# Editing a nanobody against the FMN reductase RutF

The target is RutF, a bacterial FMN reductase that uses NADH.

Target sequence: MPVSADNFKKALQLWVSGVAIVTTQSEKHGVRGMTVTAFSSVSAQPPQILVCINQSADTGENIDVSGAFAVNVLNAGQQADSNNFSGGSSQEERFANTVWEIGKFGTPMLSDSIMSLECKVVEKVAAGTHWIIIGEVMEAISRTGEPLLYYRGAYRQLDADV

The site centres on a helical stretch of the target, Glu92 to Asn97, which runs through the loop residues Thr98 and Val99 into a strand bearing Trp100, Glu101 and Ile102. Around it lie the target's Gln25 and Val31, a helical patch with Ala80, Asp81 and Asn84, and Asp112 in a loop.

The binder is a nanobody, numbered sequentially along its chain and not by an antibody scheme.

Starting design: EVQLLESGGGEVQPGGSLRLSCAASGFTVSSNTMSWYRQAPGKQREWVSTILNFGFLLYAESVKGRFTISRDNAKNTLYLQMSSLRAEDTAVYYCAKRGSGPSNNIESRFSWGQGTLVTVKP

The predicted pose of the binder on its target:
């Protein structure tokens, strides 16, 4: 028997992660975005990453239409953006509270993030309740700042070196 | 210094129209995300409309099709054209500029005007 969903979630809270917002834009659906913690590099040559998106999320459908998305890794001061893109607000209101740069492929990239990656979709794989979306990184922007972290069910920030 | 001055509020009959203006100084409206918010008595401030810094127009569901946000770059002014006004549109309307940099308090991210009152007679 695999672990229960509750025990799985409790265990994974101990894996510290960054926090990112996946964003996309298409004529059919407009702008869409959602907060994720399921982000990883995949390969450097070619430069590929993955994100995991709940199959029920509107953002996944928009990515299917556009073929492009951005991963915006959040700054420590962007907890409100993380919460905003996690639910409660309409997609349009989420975007209204932030400042954007537009990438080469028309994808909104969050101006205040510590890192934004504009990606073209390479592959989408069904896995449980989620899609694993593999993207090839076409543009990368980095900025100064400390990362927003998620650990033990709460937002965290870096402290002193150990 | 960022300054925002709203005008154009007043009393209007249901179904009527008004145009709100927000004269801006200390920054360029055309290169910034600009918003309208409103606050009815006893209610929380509510998002109405935004023009994103790259030109996309966004509207709250309650005003979509009735309100139009626009800007005049030569006058450095933001507008909200309101039509088909209803009693529930009665509120103080605020112009807002999204500031640079991250902040964990959403209201502190914005520079706010003083507001202009719109009253739609019952």
């Amino acid at each position: 028997m695999p672990v229960s969903a509750d025990n799985f979630k409790k265990a994974l809270q101990l894996w510290v992660s960054g926090v990112a917002i996946v964003t996309t834009q298409s004529e059919k659906h407009g702008v869409r975005g959602m907060t994720v913690t399921a982000f990883s590099s995949v390969s450097a040559q070619p430069p590929q990453i993955l994100v995991c998106i709940n199959q029920s999320a509107d953002t996944g459908e928009n990515i299917d239409v556009s073929g492009a998305f951005a991963v915006n890794v959040l700054n420590a001061g962007q907890q409100a953006d993380s919460n905003n893109f996690s639910g409660g607000s309409s997609q349009e209101e989420r975007f209204a509270n932030t400042v954007w740069e537009i990438g080469k492929f028309g994808t909104p990239m969050l101006s205040d993030s510590i890192m934004s990656l504009e990606c073209k979709v390479v592959e989408k794989v069904a896995a449980g309740t989620h899609w694993i979306i593999i993207g090839e990184v076409m543009e990368a922007i980095s900025r100064t700042g400390e990362p927003l972290l998620y650990y033990r069910g709460a937002y965290r920030q870096l402290d002193a070196d150990v | 210094e960022v300054q925002l001055l709203e005008s154009g509020g007043g009393e209007v009959q249901p179904g009527g129209s008004l145009r709100l203006s927000c004269a801006a100084s200390g920054f360029t409206v055309s290169s910034n995300t600009m918003s309208w918010y409103r606050q009815a008595p006893g209610k929380q401030r509510e998002w109405v409309s935004t023009i994103l810094n790259f030109g996309f127009l966004l509207y709250a569901e309650s005003v979509k099709g009735r309100f139009t946000i626009s800007r005049d770059n030569a006058k450095n002014t933001l507008y909200l054209q309101m039509s088909s006004l209803r009693a529930e549109d009665t509120a103080v309307y605020y112009c807002a500029k999204r500031g640079s940099g991250p902040s964990n308090n959403i209201e502190s991210r914005f520079s706010w005007g003083q507001g202009t009152l719109v009253t739609v007679k019952p």

Every structure and outcome here is a computed prediction, and none comes from a laboratory measurement. Each variant makes one edit to the incumbent, the best design so far, and is compared with it. Edits always name binder residues.

## CDR2 along the helix and strands

What does Thr50Glu do beside the target's helix?

Result: The edit is predicted to be damaging, and the starting design remains the incumbent. Binder Thr50 rests against target Ala96, whereas the glutamate variant has no reliable pose. A plausible reason is that a long, charged side chain fits poorly against an alanine methyl group, which offers nothing to offset the charge.

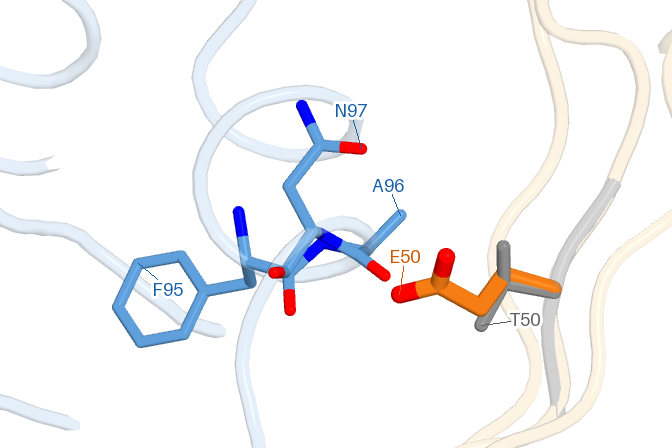
Thr50Glu laid onto the earlier design's pose, with the old side chain in gray, the new one in orange and target Phe95, Ala96 and Asn97 in blue. Dashes in these pictures mark polar contacts in a single prediction; the text goes by what most predictions agree on, which may be fewer bonds.

How does Phe56Met fare at the edge of the site?

Result: This edit is predicted to be advantageous, and the variant becomes the incumbent. Binder Met56 lies against target Gln25 and Val31, just as the phenylalanine does, while binder Arg109 loses a hydrogen bond to the backbone of target Asn97. These contacts do not explain the gain, though a flexible nonpolar chain may settle onto the patch more easily than a rigid ring.

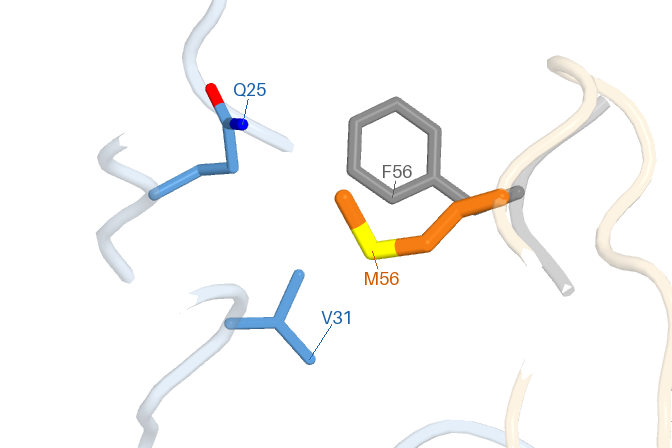
Phe56Met with target Gln25 and Val31.

What follows from Asn53Leu, which swaps an amide for a hydrocarbon of similar size?

Result: The prediction is that it is severely damaging, so Asn53 stays. The binder's asparagine donates or accepts a hydrogen bond at the backbone of target Trp100, and with leucine the binder cannot be placed with confidence. A leucine side chain cannot make that bond, which suggests that this spot needs a polar partner.

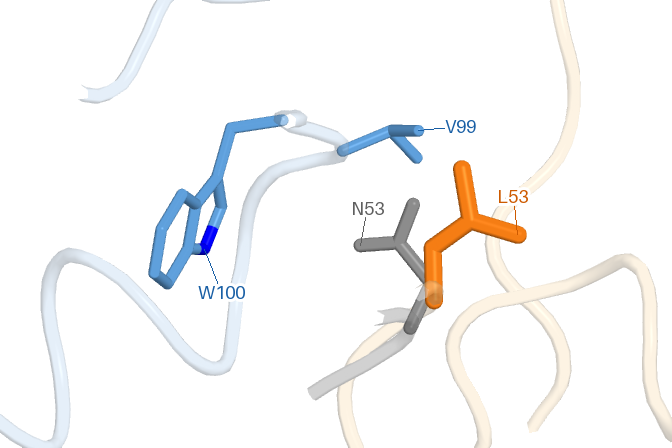
Asn53Leu with target Val99 and Trp100.

## The end of the central helix

What happens when Arg98Thr shortens a side chain at the base of CDR3?

Result: The edit is predicted to be strongly advantageous and is carried forward with Met56. Binder Arg98 hydrogen-bonds to the backbone of target Asn97 and leans on Val99. Threonine instead bonds to the backbone of target Ala96 and sits against target Asn97 and Thr98.

The neighbours shift too. Binder Thr33 now meets target Ala96, binder Phe54 reaches target Pro108, and binder Leu52 trades target Trp100 for Phe95. Binder Tyr37 loses its hydrogen bond to target Asn97, and binder Leu58 leaves target Phe95. The shorter side chain may let the helix end seat more snugly.

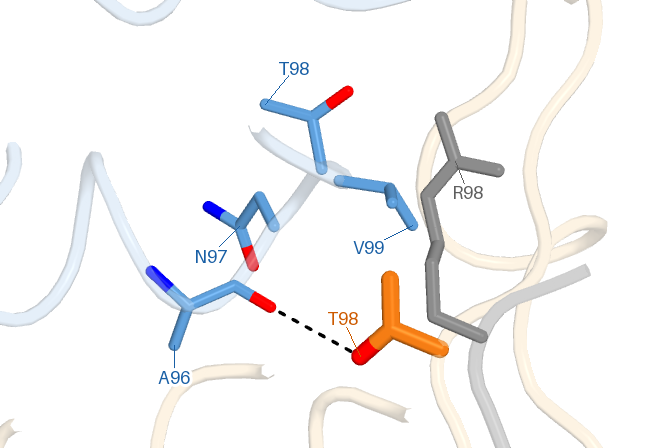
Arg98Thr with target Ala96, Asn97, Thr98 and Val99.

How does CDR1 respond to Thr33His?

Result: Histidine is predicted to be highly damaging, and the incumbent stands. Binder Thr33 touches target Ala96, but the variant yields no dependable pose. The rigid imidazole ring may be the wrong shape for the space beside the helix end.

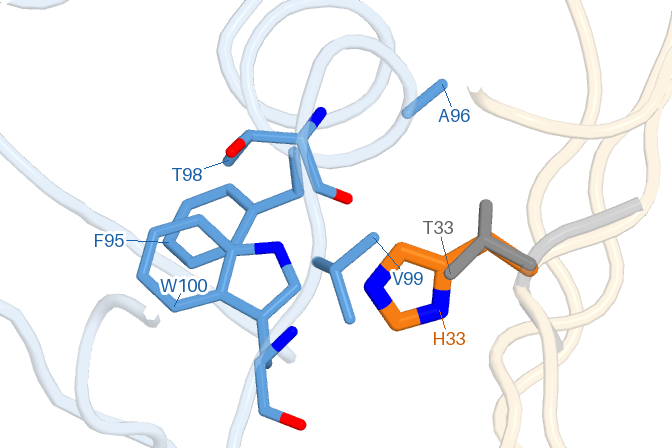
Thr33His laid onto the earlier design's pose, with target Phe95, Ala96, Thr98, Val99 and Trp100.

What does Leu52Gln, in CDR2, do next to target Phe95?

Result: It is predicted to be severely damaging and is not kept. Binder Leu52 nestles against target Phe95, while glutamine hydrogen-bonds to that residue's backbone. Binder Tyr37 regains its bond to target Asn97, and binder Leu58 meets target Phe95 and Ala96. However, binder Thr33 parts from target Ala96, and binder Phe54 from target Pro108.

Extra hydrogen bonds need not improve a design. Here the cost of pulling an amide out of water into nonpolar surroundings may exceed what the bond repays.

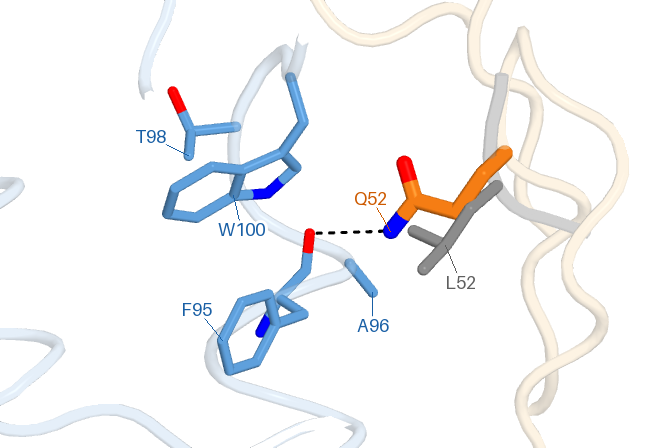
Leu52Gln with target Phe95, Ala96, Thr98 and Trp100.

## CDR3 and the flanking aspartates

What comes of adding a small side chain with Gly101Ser?

Result: Serine is predicted to be tolerated, with no clear change, so the incumbent keeps Gly101. The glycine's backbone hydrogen-bonds to target Asp112, whereas serine holds no steady contact with the target. Elsewhere, binder Asn104 gains a bond to the backbone of target Ala80, and binder Phe110 settles against target Asn97. These gains may offset the loss.

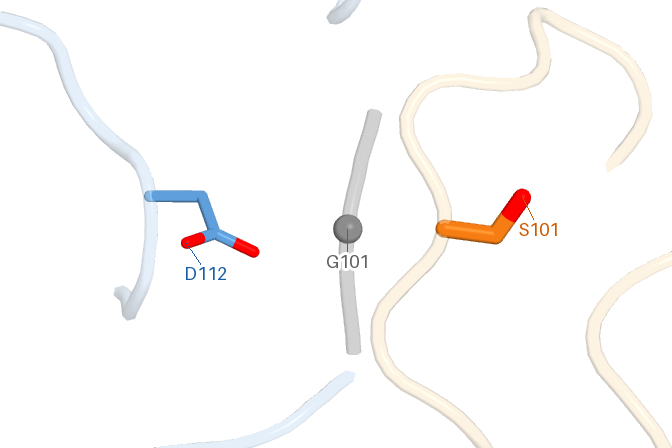
Gly101Ser with target Asp112.

How does an aromatic ring fare at the base of CDR3, in Thr98Phe?

Result: The edit is predicted to be highly damaging, and the binder retains Thr98. Phenylalanine still contacts target Asn97 and Thr98 and adds Val99, but the hydrogen bond to the Ala96 backbone disappears.

Binder Tyr37 and Leu58 recover the contacts they have with arginine at this position, binder Thr33 and Phe54 lose their newer ones, and the backbone of binder Tyr59 bonds to target Glu92. This partial reversal suggests that bulk here, charged or aromatic, prevents the seating that threonine allows.

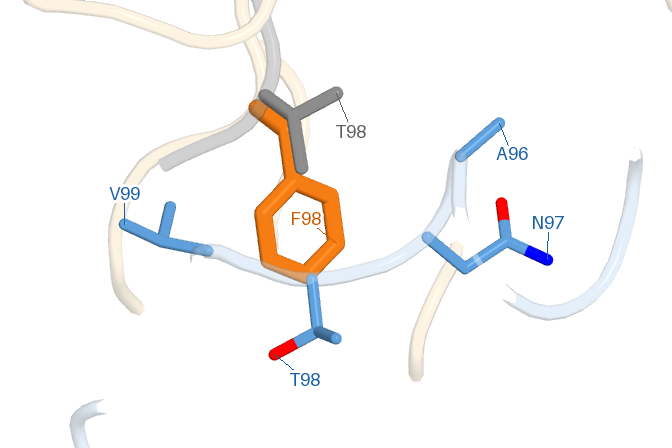
Binder Thr98Phe with target Ala96, Asn97, Thr98 and Val99.

What is the effect of Arg109Leu, further along CDR3?

Result: A severely damaging effect is predicted, so Arg109 remains. In the incumbent, this arginine forms a salt bridge with target Asp81 and again hydrogen-bonds to the backbone of target Asn97. Leucine makes no lasting contact, and a new bond from binder Ser100 to target Asp112 evidently does not compensate. The position appears to need arginine's reach, charge and hydrogen-bond donors.

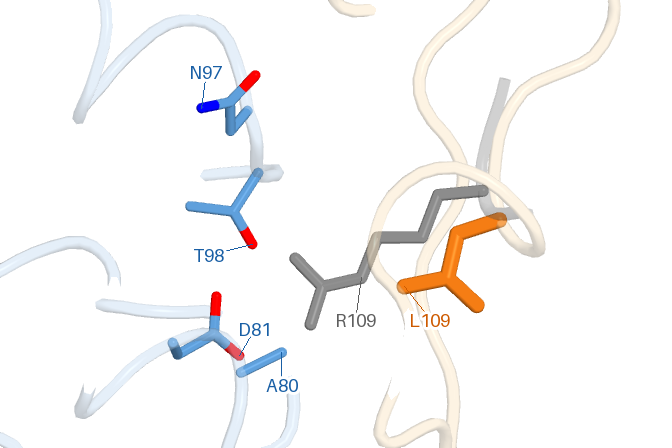
Arg109Leu with target Ala80, Asp81, Asn97 and Thr98.

## CDR1 facing the helix end

What happens with Thr33Gln?

Result: Glutamine is predicted to be advantageous, and it joins Met56 and Thr98 in the incumbent. Where binder Thr33 simply touches target Ala96, Gln33 hydrogen-bonds to the backbones of target Phe95, Ala96 and Thr98. Helix ends often expose backbone carbonyls, and a flexible amide seems well suited to reaching them.

Binder Phe54 exchanges target Pro108 for Glu101, and binder Leu52 eases off target Phe95. Binder Thr98 gains contact with target Val99 but gives up its bond to Ala96, whose backbone the glutamine now engages.

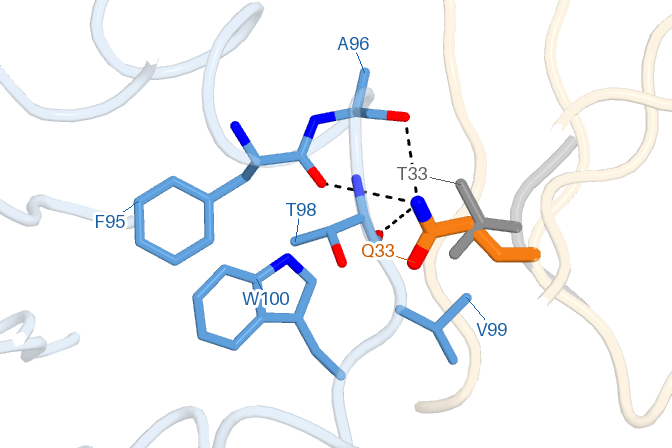
Thr33Gln with target Phe95, Ala96, Thr98, Val99 and Trp100.

How does Gln33Arg compare at the same position?

Result: Arginine is predicted to be highly damaging, leaving Gln33 in place. The glutamine's bonds to the backbones of target Phe95, Ala96 and Thr98 give way to a complex with no trustworthy pose. Arginine can also donate hydrogen bonds, as can histidine, so donors alone seem insufficient. Size, shape and perhaps charge probably matter as well.

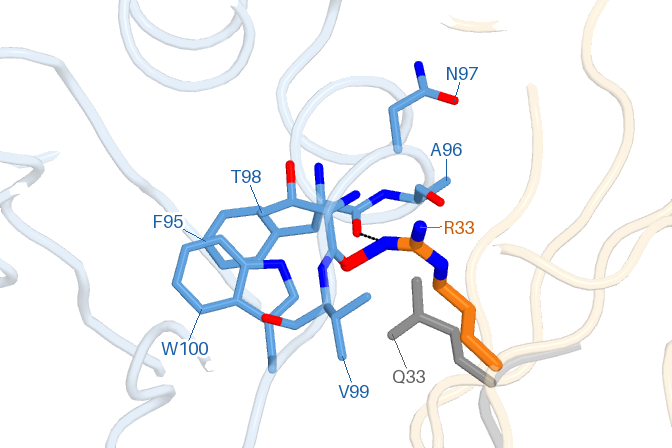
Gln33Arg with target Phe95 through Trp100.

## CDR2 over the strand

What does Phe54Lys do near target Glu101?

Result: The edit is predicted to be severely damaging and is dropped. Binder Phe54 lies across target Glu101 and Ile102, and the lysine variant finds no convincing pose. A nearby glutamate does not guarantee a useful salt bridge, and the ring's broad nonpolar face may be worth more than an opposite charge.

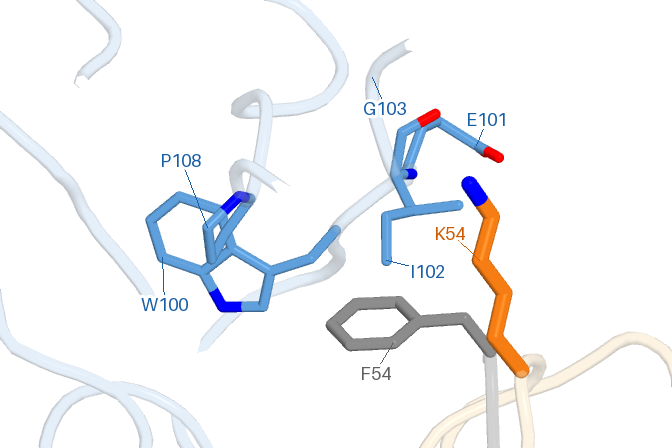
Phe54Lys laid onto the earlier design's pose, with target Trp100, Glu101, Ile102, Gly103 and Pro108.

And what of a small, neutral side chain, in Phe54Asn?

Result: This too is predicted to be highly damaging, so Phe54 stays. The ring that covers target Glu101 and Ile102 is gone, and the binder's placement is again uncertain. Since charged and neutral polar replacements both fare badly, lost hydrophobic packing is the likelier shared cause.

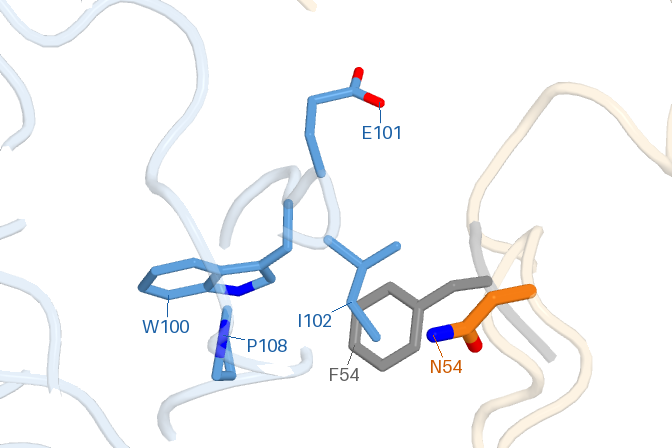
Phe54Asn laid onto the earlier design's pose, with target Trp100, Glu101, Ile102 and Pro108.

## Around the helix and the Asp112 loop

How does Phe110His, in CDR3, affect the design?

Result: It is predicted to be damaging, and the incumbent is unchanged. Both rings only graze target Ala96 and Asn97, so the contacts do not explain the difference. Phenylalanine may help support the binder's own loop.

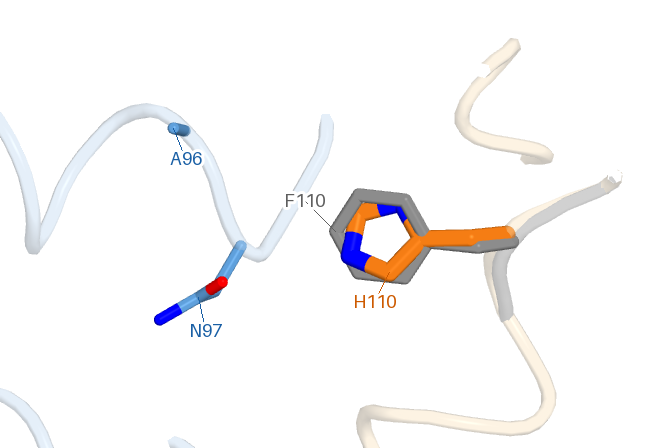
Phe110His with target Ala96 and Asn97.

What follows when Leu52Phe enlarges a nonpolar side chain in CDR2?

Result: The edit is predicted to be tolerated, about level with the incumbent, and is not carried forward. Binder Leu52 now only brushes target Phe95 and Trp100, while phenylalanine presses against both, and binder Leu58 gains target Val31. In exchange, binder Gln33 loses its bond to the backbone of target Phe95, and binder Asn53 its bond to that of Trp100. Better packing and lost hydrogen bonds may cancel out.

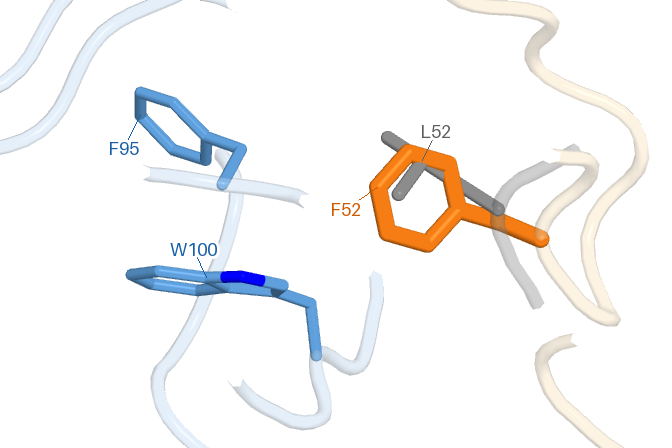
Leu52Phe with target Phe95 and Trp100.

What does Ser100Glu do in CDR3?

Result: Glutamate is predicted to be damaging, so Ser100 is retained. The binder's serine hydrogen-bonds to target Asp112, whereas glutamate hardly makes contact with it. Replacing a hydroxyl donor with a carboxylate probably costs the bond and adds repulsion between like charges.

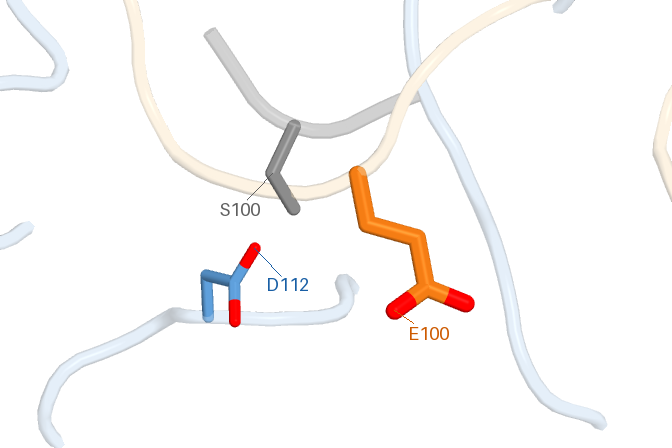
Ser100Glu with target Asp112.

## The whole interface

The best design overall is Thr33Gln/Phe56Met/Arg98Thr. Together these edits are predicted to be strongly advantageous relative to the start, and the interface is modelled with confidence.

Final design: EVQLLESGGGEVQPGGSLRLSCAASGFTVSSNQMSWYRQAPGKQREWVSTILNFGMLLYAESVKGRFTISRDNAKNTLYLQMSSLRAEDTAVYYCAKTGSGPSNNIESRFSWGQGTLVTVKP

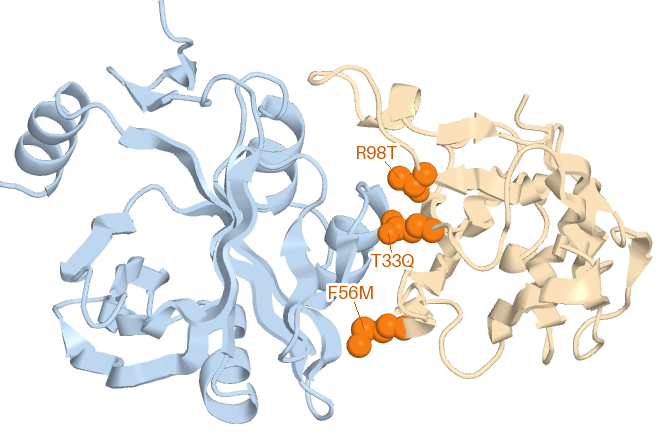
The final complex, with the target in pale blue, the binder in pale orange and the side chains of Thr33Gln/Phe56Met/Arg98Thr as orange spheres.

The predictions favor a binder that engages the target's backbone from Phe95 to Trp100 with well-fitted polar groups: glutamine at binder position 33, asparagine at 53 and arginine at 109, which also pairs with target Asp81. They favor compact threonines at binder positions 50 and 98, and a small hydroxyl at 100 facing target Asp112.

Around this polar centre, they favor nonpolar binder residues: phenylalanine at 54 and 110, methionine at 56, and leucine or phenylalanine at 52. Binder Trp47, Leu58, Lys64 and Ile106 also contact the target in the model, though no variant tests them.

The changes to avoid, by these predictions, are bulk at binder position 98, histidine or arginine at 33, glutamate at 50 or 100, polar replacements at 52, 54 or 110, and leucine in place of the hydrogen-bonding side chains at 53 and 109.